# Mutations in a minibinder against a DUF1569 domain-containing protein

The starting design was a helical minibinder of 64 residues, directed at a DUF1569 domain-containing protein from Cyclobacteriaceae. How it sat on this target could not be predicted with confidence. None of the binders described here was made or assayed; all structures and binding effects were computed.

Target sequence: MKKSILHPDHRQELLDRVVKLEAGDQGHWGSMQVEEMLAHAREVAAAVLKSPKPEKKANFKQVLGKYYFFYFKKEFPKLVKGPKRFDMKGKVDQGKFQEEKQGLLDTLQAFGSISHQLQGFHPFFGPLSHKEWGILVWKHTDHHLRQFGV

Starting design: SQYREVAAMLLEAASRVKNPEARQVLEMLAESLIDDANENGDDQTLTPEQLRFVGMLVKYALSQ

Structure prediction before any mutation:
């Protein structure tokens, strides 16, 4: 079974790993500071929680990418740039570690108390279902936690 | 167009796939190519990597 932020045990695994992060922790790849990674992960998860209604169908490249990611390749690429609005490089004060850590914990926990179905349009995959969004949030958070050794 | 040519190839391959779920994947990909070409233009192309992955899916489906 693929792990999902919607499953309590899978969500708790991520929460426990976030708790282990410390100020000054160094990434194993990429150039983000730990505070920047925490903010990035929080912003992505929060955008998913908003669940804006998708208004267009996937084009073929998005359909192909979705099959590749969800059914064949199980991990995010380590050095591929994501959407610019989630790029937190240089945007987070290093003295905000505890605030950003708590922000991510709160945002991940919120997935356990939603009363709506997750939905939205992904720039690379097109519209994703409730279950697919749950898997994506888990995998994205897991990727960045592994980036920082937790 | 490349999209329509690839879609035709996918439908041809799908007709030879025995596993219904694998066949449906090829058919859905072909339909998506045709829909995309109809809505967004016939002069679109796939990258070599995208073509390679399409080929991999065809090979996998035919082995089912």
């Amino acid at each position: 079974m693929k792990k999902s932020i919607l499953h309590p045990d899978h969500r708790q695994e991520l929460l426990d790993r976030v708790v282990k992060l410390e100020a000054g922790d160094q990434g194993h790849w990429g150039s983000m500071q730990v505070e920047e990674m925490l903010a990035h992960a929080r912003e992505v998860a929060a955008a998913v929680l908003k669940s804006p209604k998708p208004e267009k169908k996937a084009n073929f490249k998005q359909v192909l990418g979705k099959y590749y990611f969800f059914y064949f390749k199980k991990e995010f690429p380590k050095l591929v740039k994501g959407p610019k609005r989630f790029d937190m490089k240089g945007k987070v004060d290093q003295g905000k570690f505890q605030e950003e850590k708590q922000g991510l914990l709160d945002t991940l926990q919120a997935f356990g108390s939603i009363s709506h179905q997750l939905q939205g349009f992904h720039p690379f995959f097109g519209p994703l279902s409730h279950k697919e969004w749950g898997i994506l949030v888990w995998k994205h958070t897991d990727h960045h936690l592994r980036q920082f050794g937790v | 167009s490349q999209y329509r040519e690839v879609a035709a190839m996918l439908l041809e391959a799908a007709s030879r796939v025995k596993n219904p779920e694998a066949r449906q994947v090829l058919e859905m990909l072909a339909e998506s190519l045709i829909d995309d070409a109809n809505e967004n233009g016939d002069d679109q192309t796939l990258t070599p990597e995208q073509l390679r992955f399409v080929g991999m899916l065809v090979k996998y489906a035919l082995s089912q």

Every mutation was made in the binder, and each variant was built on the best design so far, initially the starting design.

## L33→K/Q50→I

The predicted affinity of the L33→K/Q50→I variant came out behind that of the starting design. Helix 2 exchanged a hydrophobic side chain for a charged one, and helix 3 a polar one for a hydrophobic one. Neither design was placed reliably, so contacts could not explain the loss.

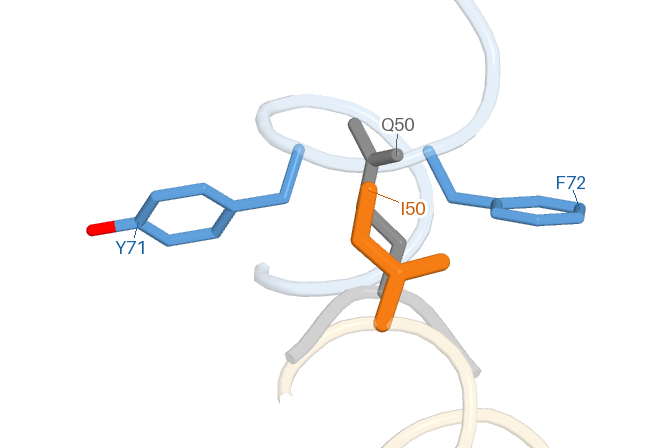
Q50→I near target Y71 and F72, with the old binder laid onto the new pose; the old side chain is gray, the new one orange and target residues blue. Only one of the repeated predictions is pictured each time, with dashes for its possible hydrogen bonds; the text goes by what most predictions agree on, which may be fewer bonds.

## L46→K/F53→M

L46→K/F53→M, applied to the starting design, yielded a looser predicted binder. It put a charge in the loop before helix 3 and replaced a ring in that helix with a flexible chain. The pose remained uncertain, and the two effects could not be separated.

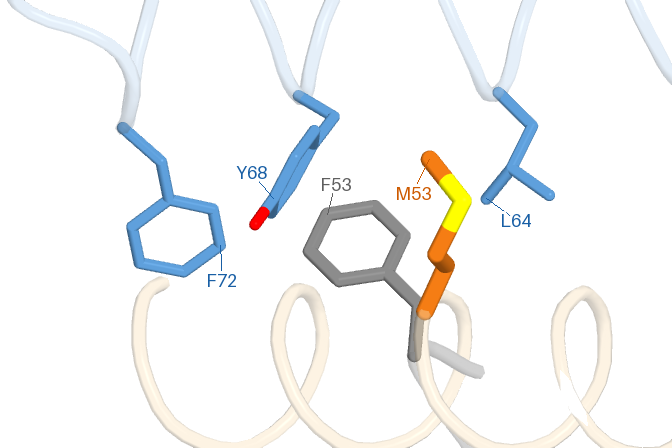
F53→M with target L64, Y68 and F72.

## S32→E

With S32→E, binding was expected to decrease relative to the starting design. A small hydroxyl side chain in helix 2 became longer and acidic, but there were no dependable contacts to show whether size or charge mattered.

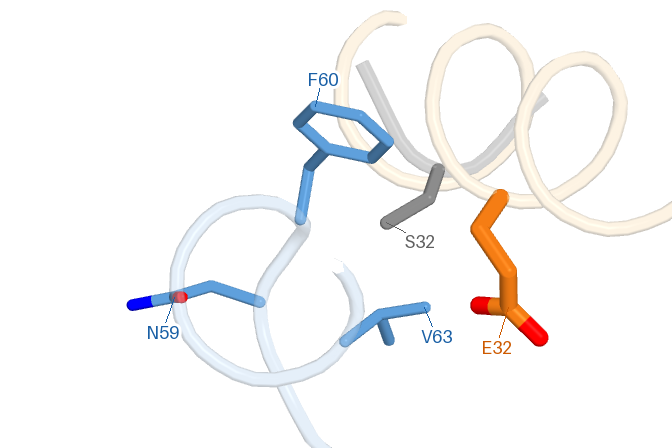
S32→E with target N59, F60 and V63.

## S32→M

The computed affinity of the S32→M variant also fell short of the starting design's, again without a settled pose. Since glutamate and methionine differ in charge but are both long, the position may have favored a small residue.

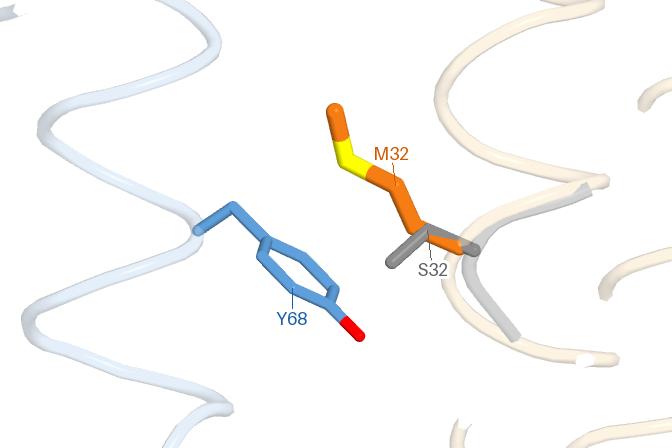
S32→M near target Y68, with the old binder overlaid on the new pose.

## L46→Q

L46→Q gave a weaker modelled binder than the starting design. No trustworthy interface was available for either, but glutamine is polar and close to leucine in size, suggesting that the loop benefited from leucine's hydrophobicity.

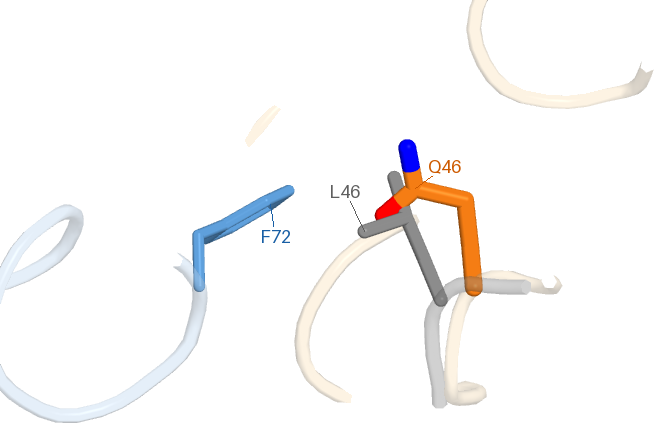
L46→Q near target F72, with the old binder overlaid on the new pose.

## V54→Y

Once V54→Y was introduced, binding was expected to drop below that of the starting design. A bulky ring may have been hard to accommodate at this point in helix 3, although the placement was too uncertain to tell.

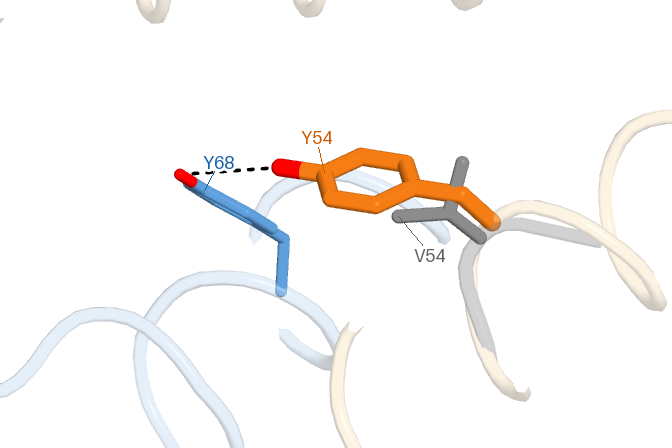
V54→Y near target Y68, with the old binder overlaid on the new pose.

## L29→Y/S32→M

Set against the starting design, the L29→Y/S32→M variant trailed in predicted affinity. Side chains one turn apart on helix 2 were enlarged, and no clear binding mode emerged. Because S32→M was already unfavorable alone, the tyrosine's contribution remained unknown.

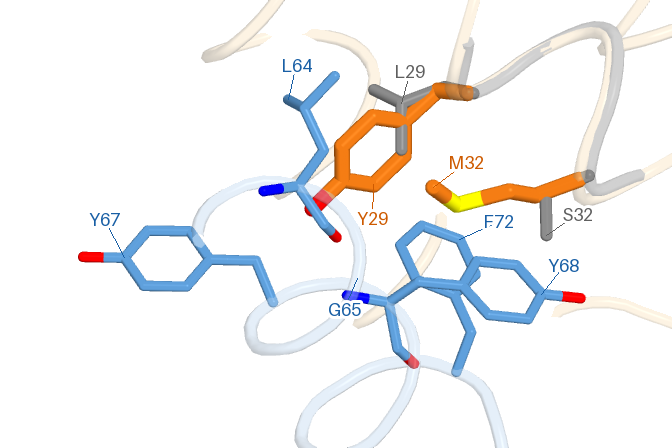
L29→Y/S32→M near target L64, G65, Y67, Y68 and F72, with the old binder overlaid on the new pose.

## S32→G/L33→F

S32→G/L33→F produced a looser computed binder than the starting design. Glycine tends to destabilize helices and phenylalanine needs more room than leucine, so either might have disturbed helix 2. The unresolved interface offered no way to decide.

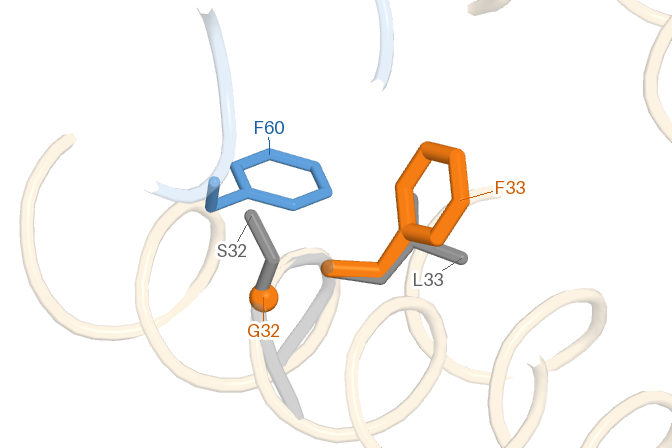
S32→G/L33→F near target F60, with the old binder overlaid on the new pose.

## S32→E/L46→F

For S32→E/L46→F, binding was predicted to weaken relative to the starting design. An aromatic residue in the loop thus did not make up for the glutamate in helix 2, and the pose was still too doubtful to interpret.

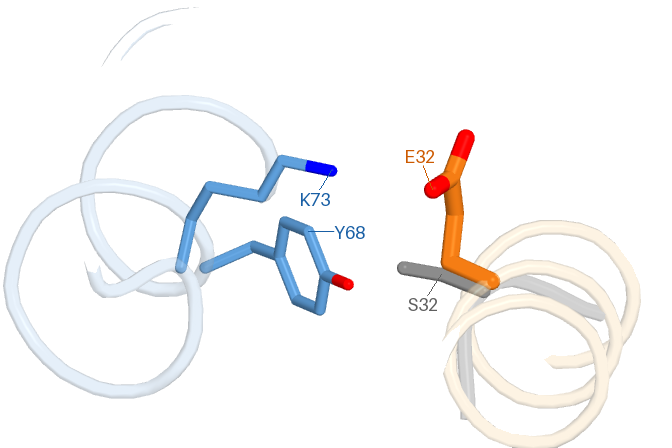
S32→E near target Y68 and K73, with the old binder overlaid on the new pose.

## D36→A

The modelled affinity of the D36→A variant came out below the starting design's. Alanine generally suits helices, so the loss may have reflected a role for the carboxylate in helix 2, though no partner could be assigned reliably.

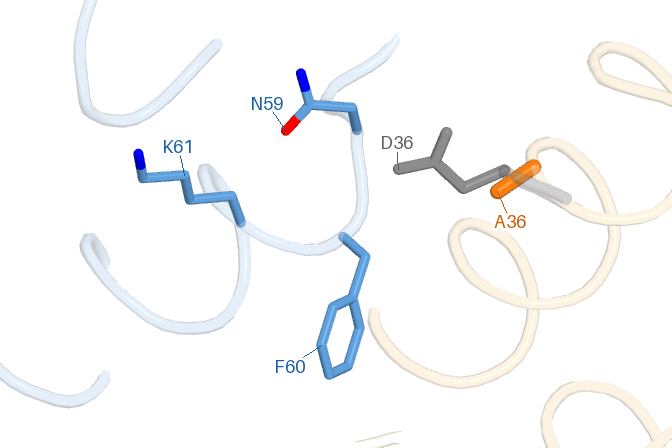
D36→A with target N59, F60 and K61.

## D36→N

D36→N likewise yielded a weaker predicted binder than the starting design, with no firm placement. Asparagine keeps aspartate's approximate shape but, like alanine, is neutral, which hinted that the charge mattered. The starting design remained the best design so far.

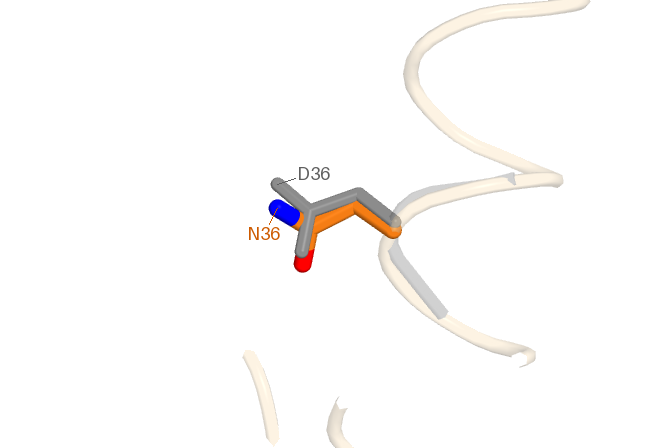
D36→N, with the old binder overlaid on the new pose and no target residue close enough to draw.

## F53→L

With F53→L, binding was expected to increase greatly over the starting design. The previously unplaced binder now took a well-defined position, with L53 in helix 3 resting against target L64 and Y68. Leucine is hydrophobic but smaller than phenylalanine, and probably fitted against the target helix where the rigid ring could not. The mutation was carried forward.

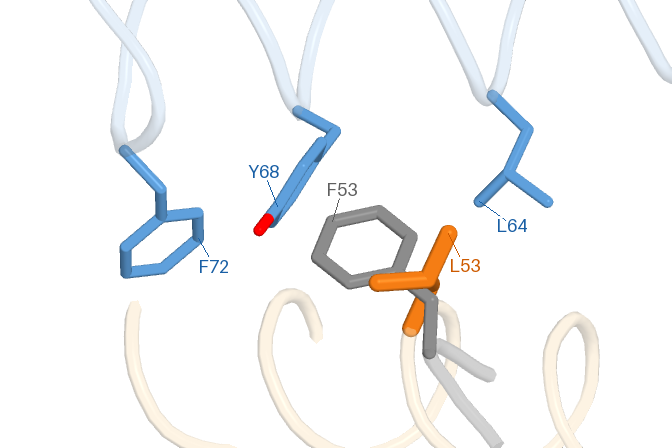
F53→L with target L64, Y68 and F72.

## L46→E/L53→M

The predicted affinity of the L46→E/L53→M variant fell behind that of the F53→L design. Binder residue 46 still met target F60, residue 53 still met target L64 and Y68, and binder V54 gained contact with L64. The contacts alone therefore did not explain the loss; a charge beside an aromatic ring, or methionine's flexibility, may have been responsible.

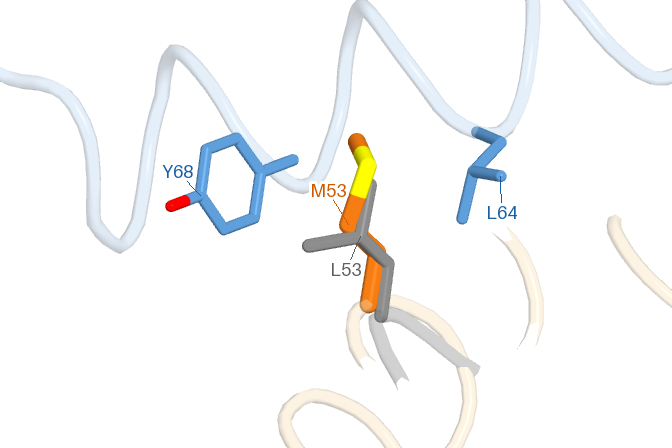
L53→M with target L64 and Y68.

## V25→I/Y60→W

V25→I/Y60→W, applied to the F53→L design, gave a looser modelled binder. Residue 25 in binder helix 2 stayed against target Y67 and Y71, and residue 60 in helix 3 against target Y71 and F72. Binder V54 reached target L64, but binder M56 lost target F72. The larger tryptophan may have displaced that methionine, although neither mutation was examined alone.

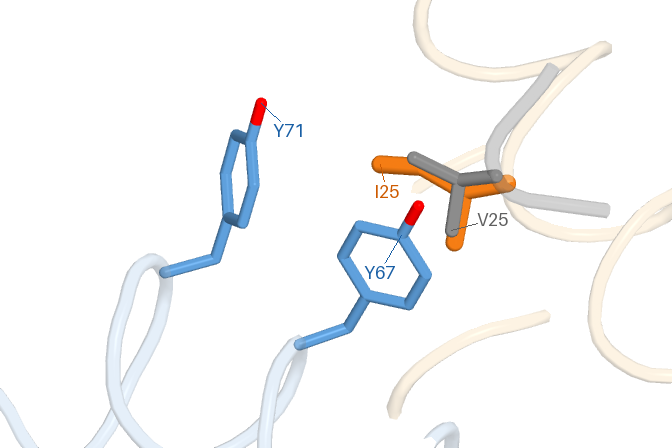
V25→I with target Y67 and Y71.

## V25→I/L53→I

Once V25→I/L53→I was introduced, binding was expected to rise above that of the F53→L design. Both positions kept their partners: target Y67 and Y71 for binder I25, and target L64 and Y68 for binder I53. An extra carbon at one site and shifted branching at the other plausibly improved the fit, though neither could be credited separately. Both were retained in the best design so far.

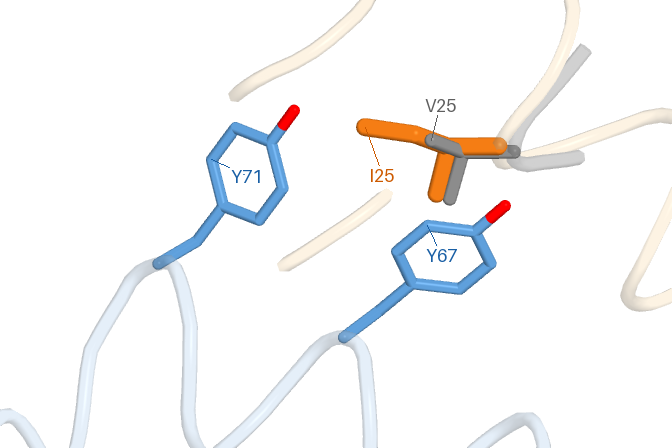
V25→I with target Y67 and Y71.

## Y3→K/Y60→R

The computed affinity of the Y3→K/Y60→R variant came out about even with the best design so far. In binder helix 1, Y3 had only grazed target F60, and K3 made no lasting contact. Binder R60 lay against target Y71 and F72 as the tyrosine had, consistent with arginine's ability to stack on rings.

Elsewhere, binder L57 gained contact with target Y71, while binder S32 lost target V63 and binder D36 lost its hydrogen bond to the target F60 backbone. These shifts may have offset one another, and the mutations were not kept.

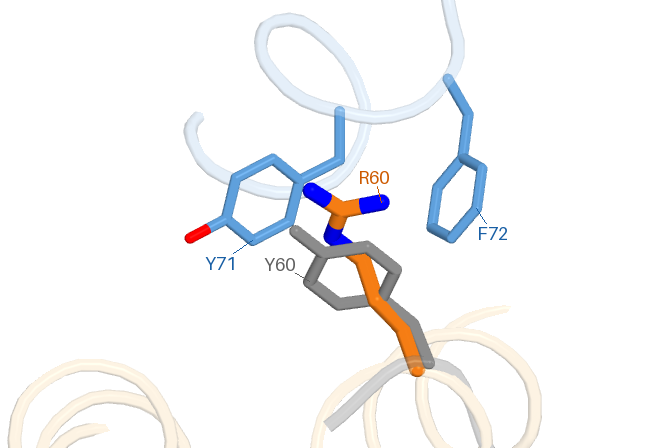
Y60→R with target Y71 and F72.

## S32→H/I53→T

S32→H/I53→T yielded a much looser predicted binder than the best design so far. Binder H32 kept serine's contacts with target F60 and V63, and also touched target A58 and hydrogen-bonded to its backbone. Binder T53 remained against target L64 and Y68. The added contacts were evidently not enough: threonine may have been too small and polar for that hydrophobic patch, or histidine too large for its site.

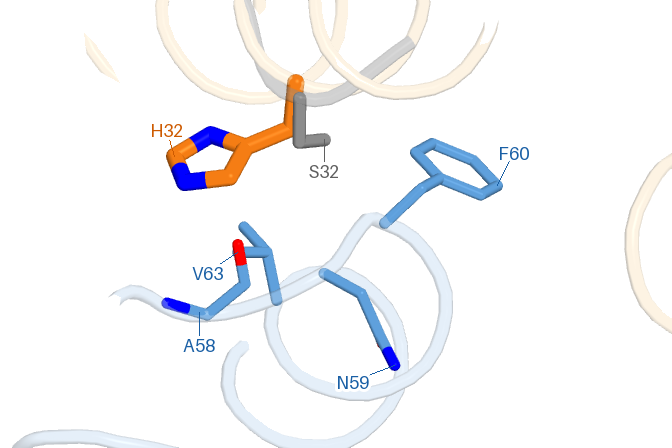
S32→H with target A58, N59, F60 and V63.

## E21→F

With E21→F, binding was expected to decline relative to the best design so far. Neither side chain at this helix 2 position engaged the target consistently, but binder M28 lost its contact with target Y67. The effect was probably indirect, with the new ring finding no partner to compensate.

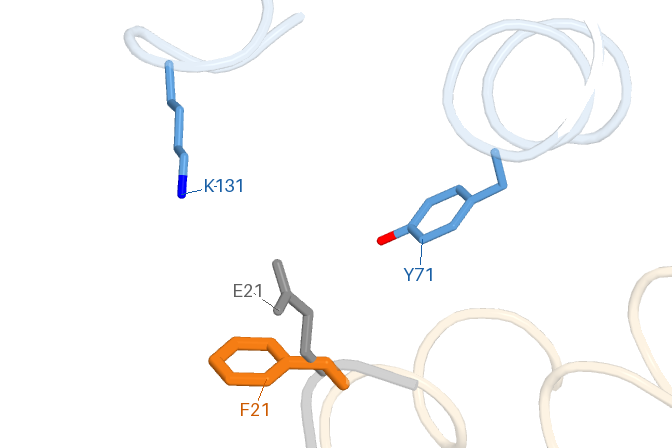
E21→F with target Y71 and K131.

## The final design and the target's preferences

The best design overall carried V25→I/F53→I relative to the start, with position 53 reached by way of leucine. It was predicted to bind far better than the starting design, through a confidently modelled interface.

Final design: SQYREVAAMLLEAASRVKNPEARQILEMLAESLIDDANENGDDQTLTPEQLRIVGMLVKYALSQ

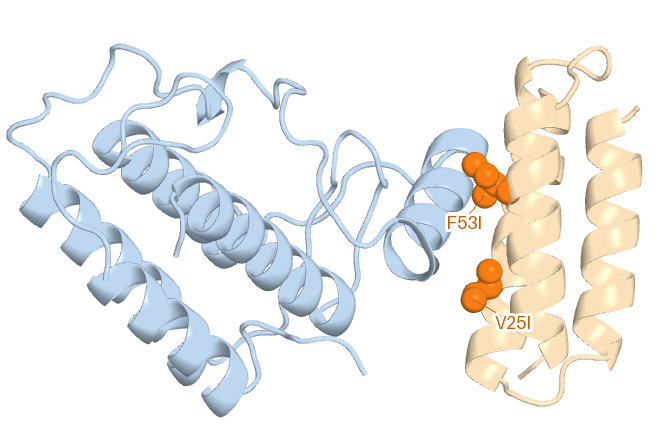
The whole final complex, with the target in pale blue, the binder in pale orange and side chains that differ from the start as orange spheres.

The target offered a largely hydrophobic, aromatic helical surface from F60 to F72, which the binder covered with helices 2 and 3. At one end, binder L29, S32, L33, L46, Q50 and V54 surrounded target F60. Binder L29 and S32 also met target V63, and binder L29 and Q50 met target L64. Alongside, binder D35 formed a salt bridge with target K57, while binder D36 touched target N59 and hydrogen-bonded to the F60 backbone. In the middle, binder I53 spanned target L64 and Y68. At the other end, binder I25, M28, M56, L57 and Y60 covered the target's cluster of Y67, Y68, Y71 and F72.

Most clearly, the predictions favored a branched aliphatic side chain over phenylalanine at binder position 53, with isoleucines at 25 and 53 the best combination. They also favored keeping a small serine at 32, an acidic aspartate at 36, leucine at 46 and a compact valine at 54, although the single mutations at those sites were judged without a reliable pose. At binder position 60, tyrosine served, and arginine appeared tolerable in a paired change. The predictions argued against long or bulky residues at 32 and 54, a neutral residue at 36, a polar one at 46, and an aromatic ring at 21, where it had no steady partner.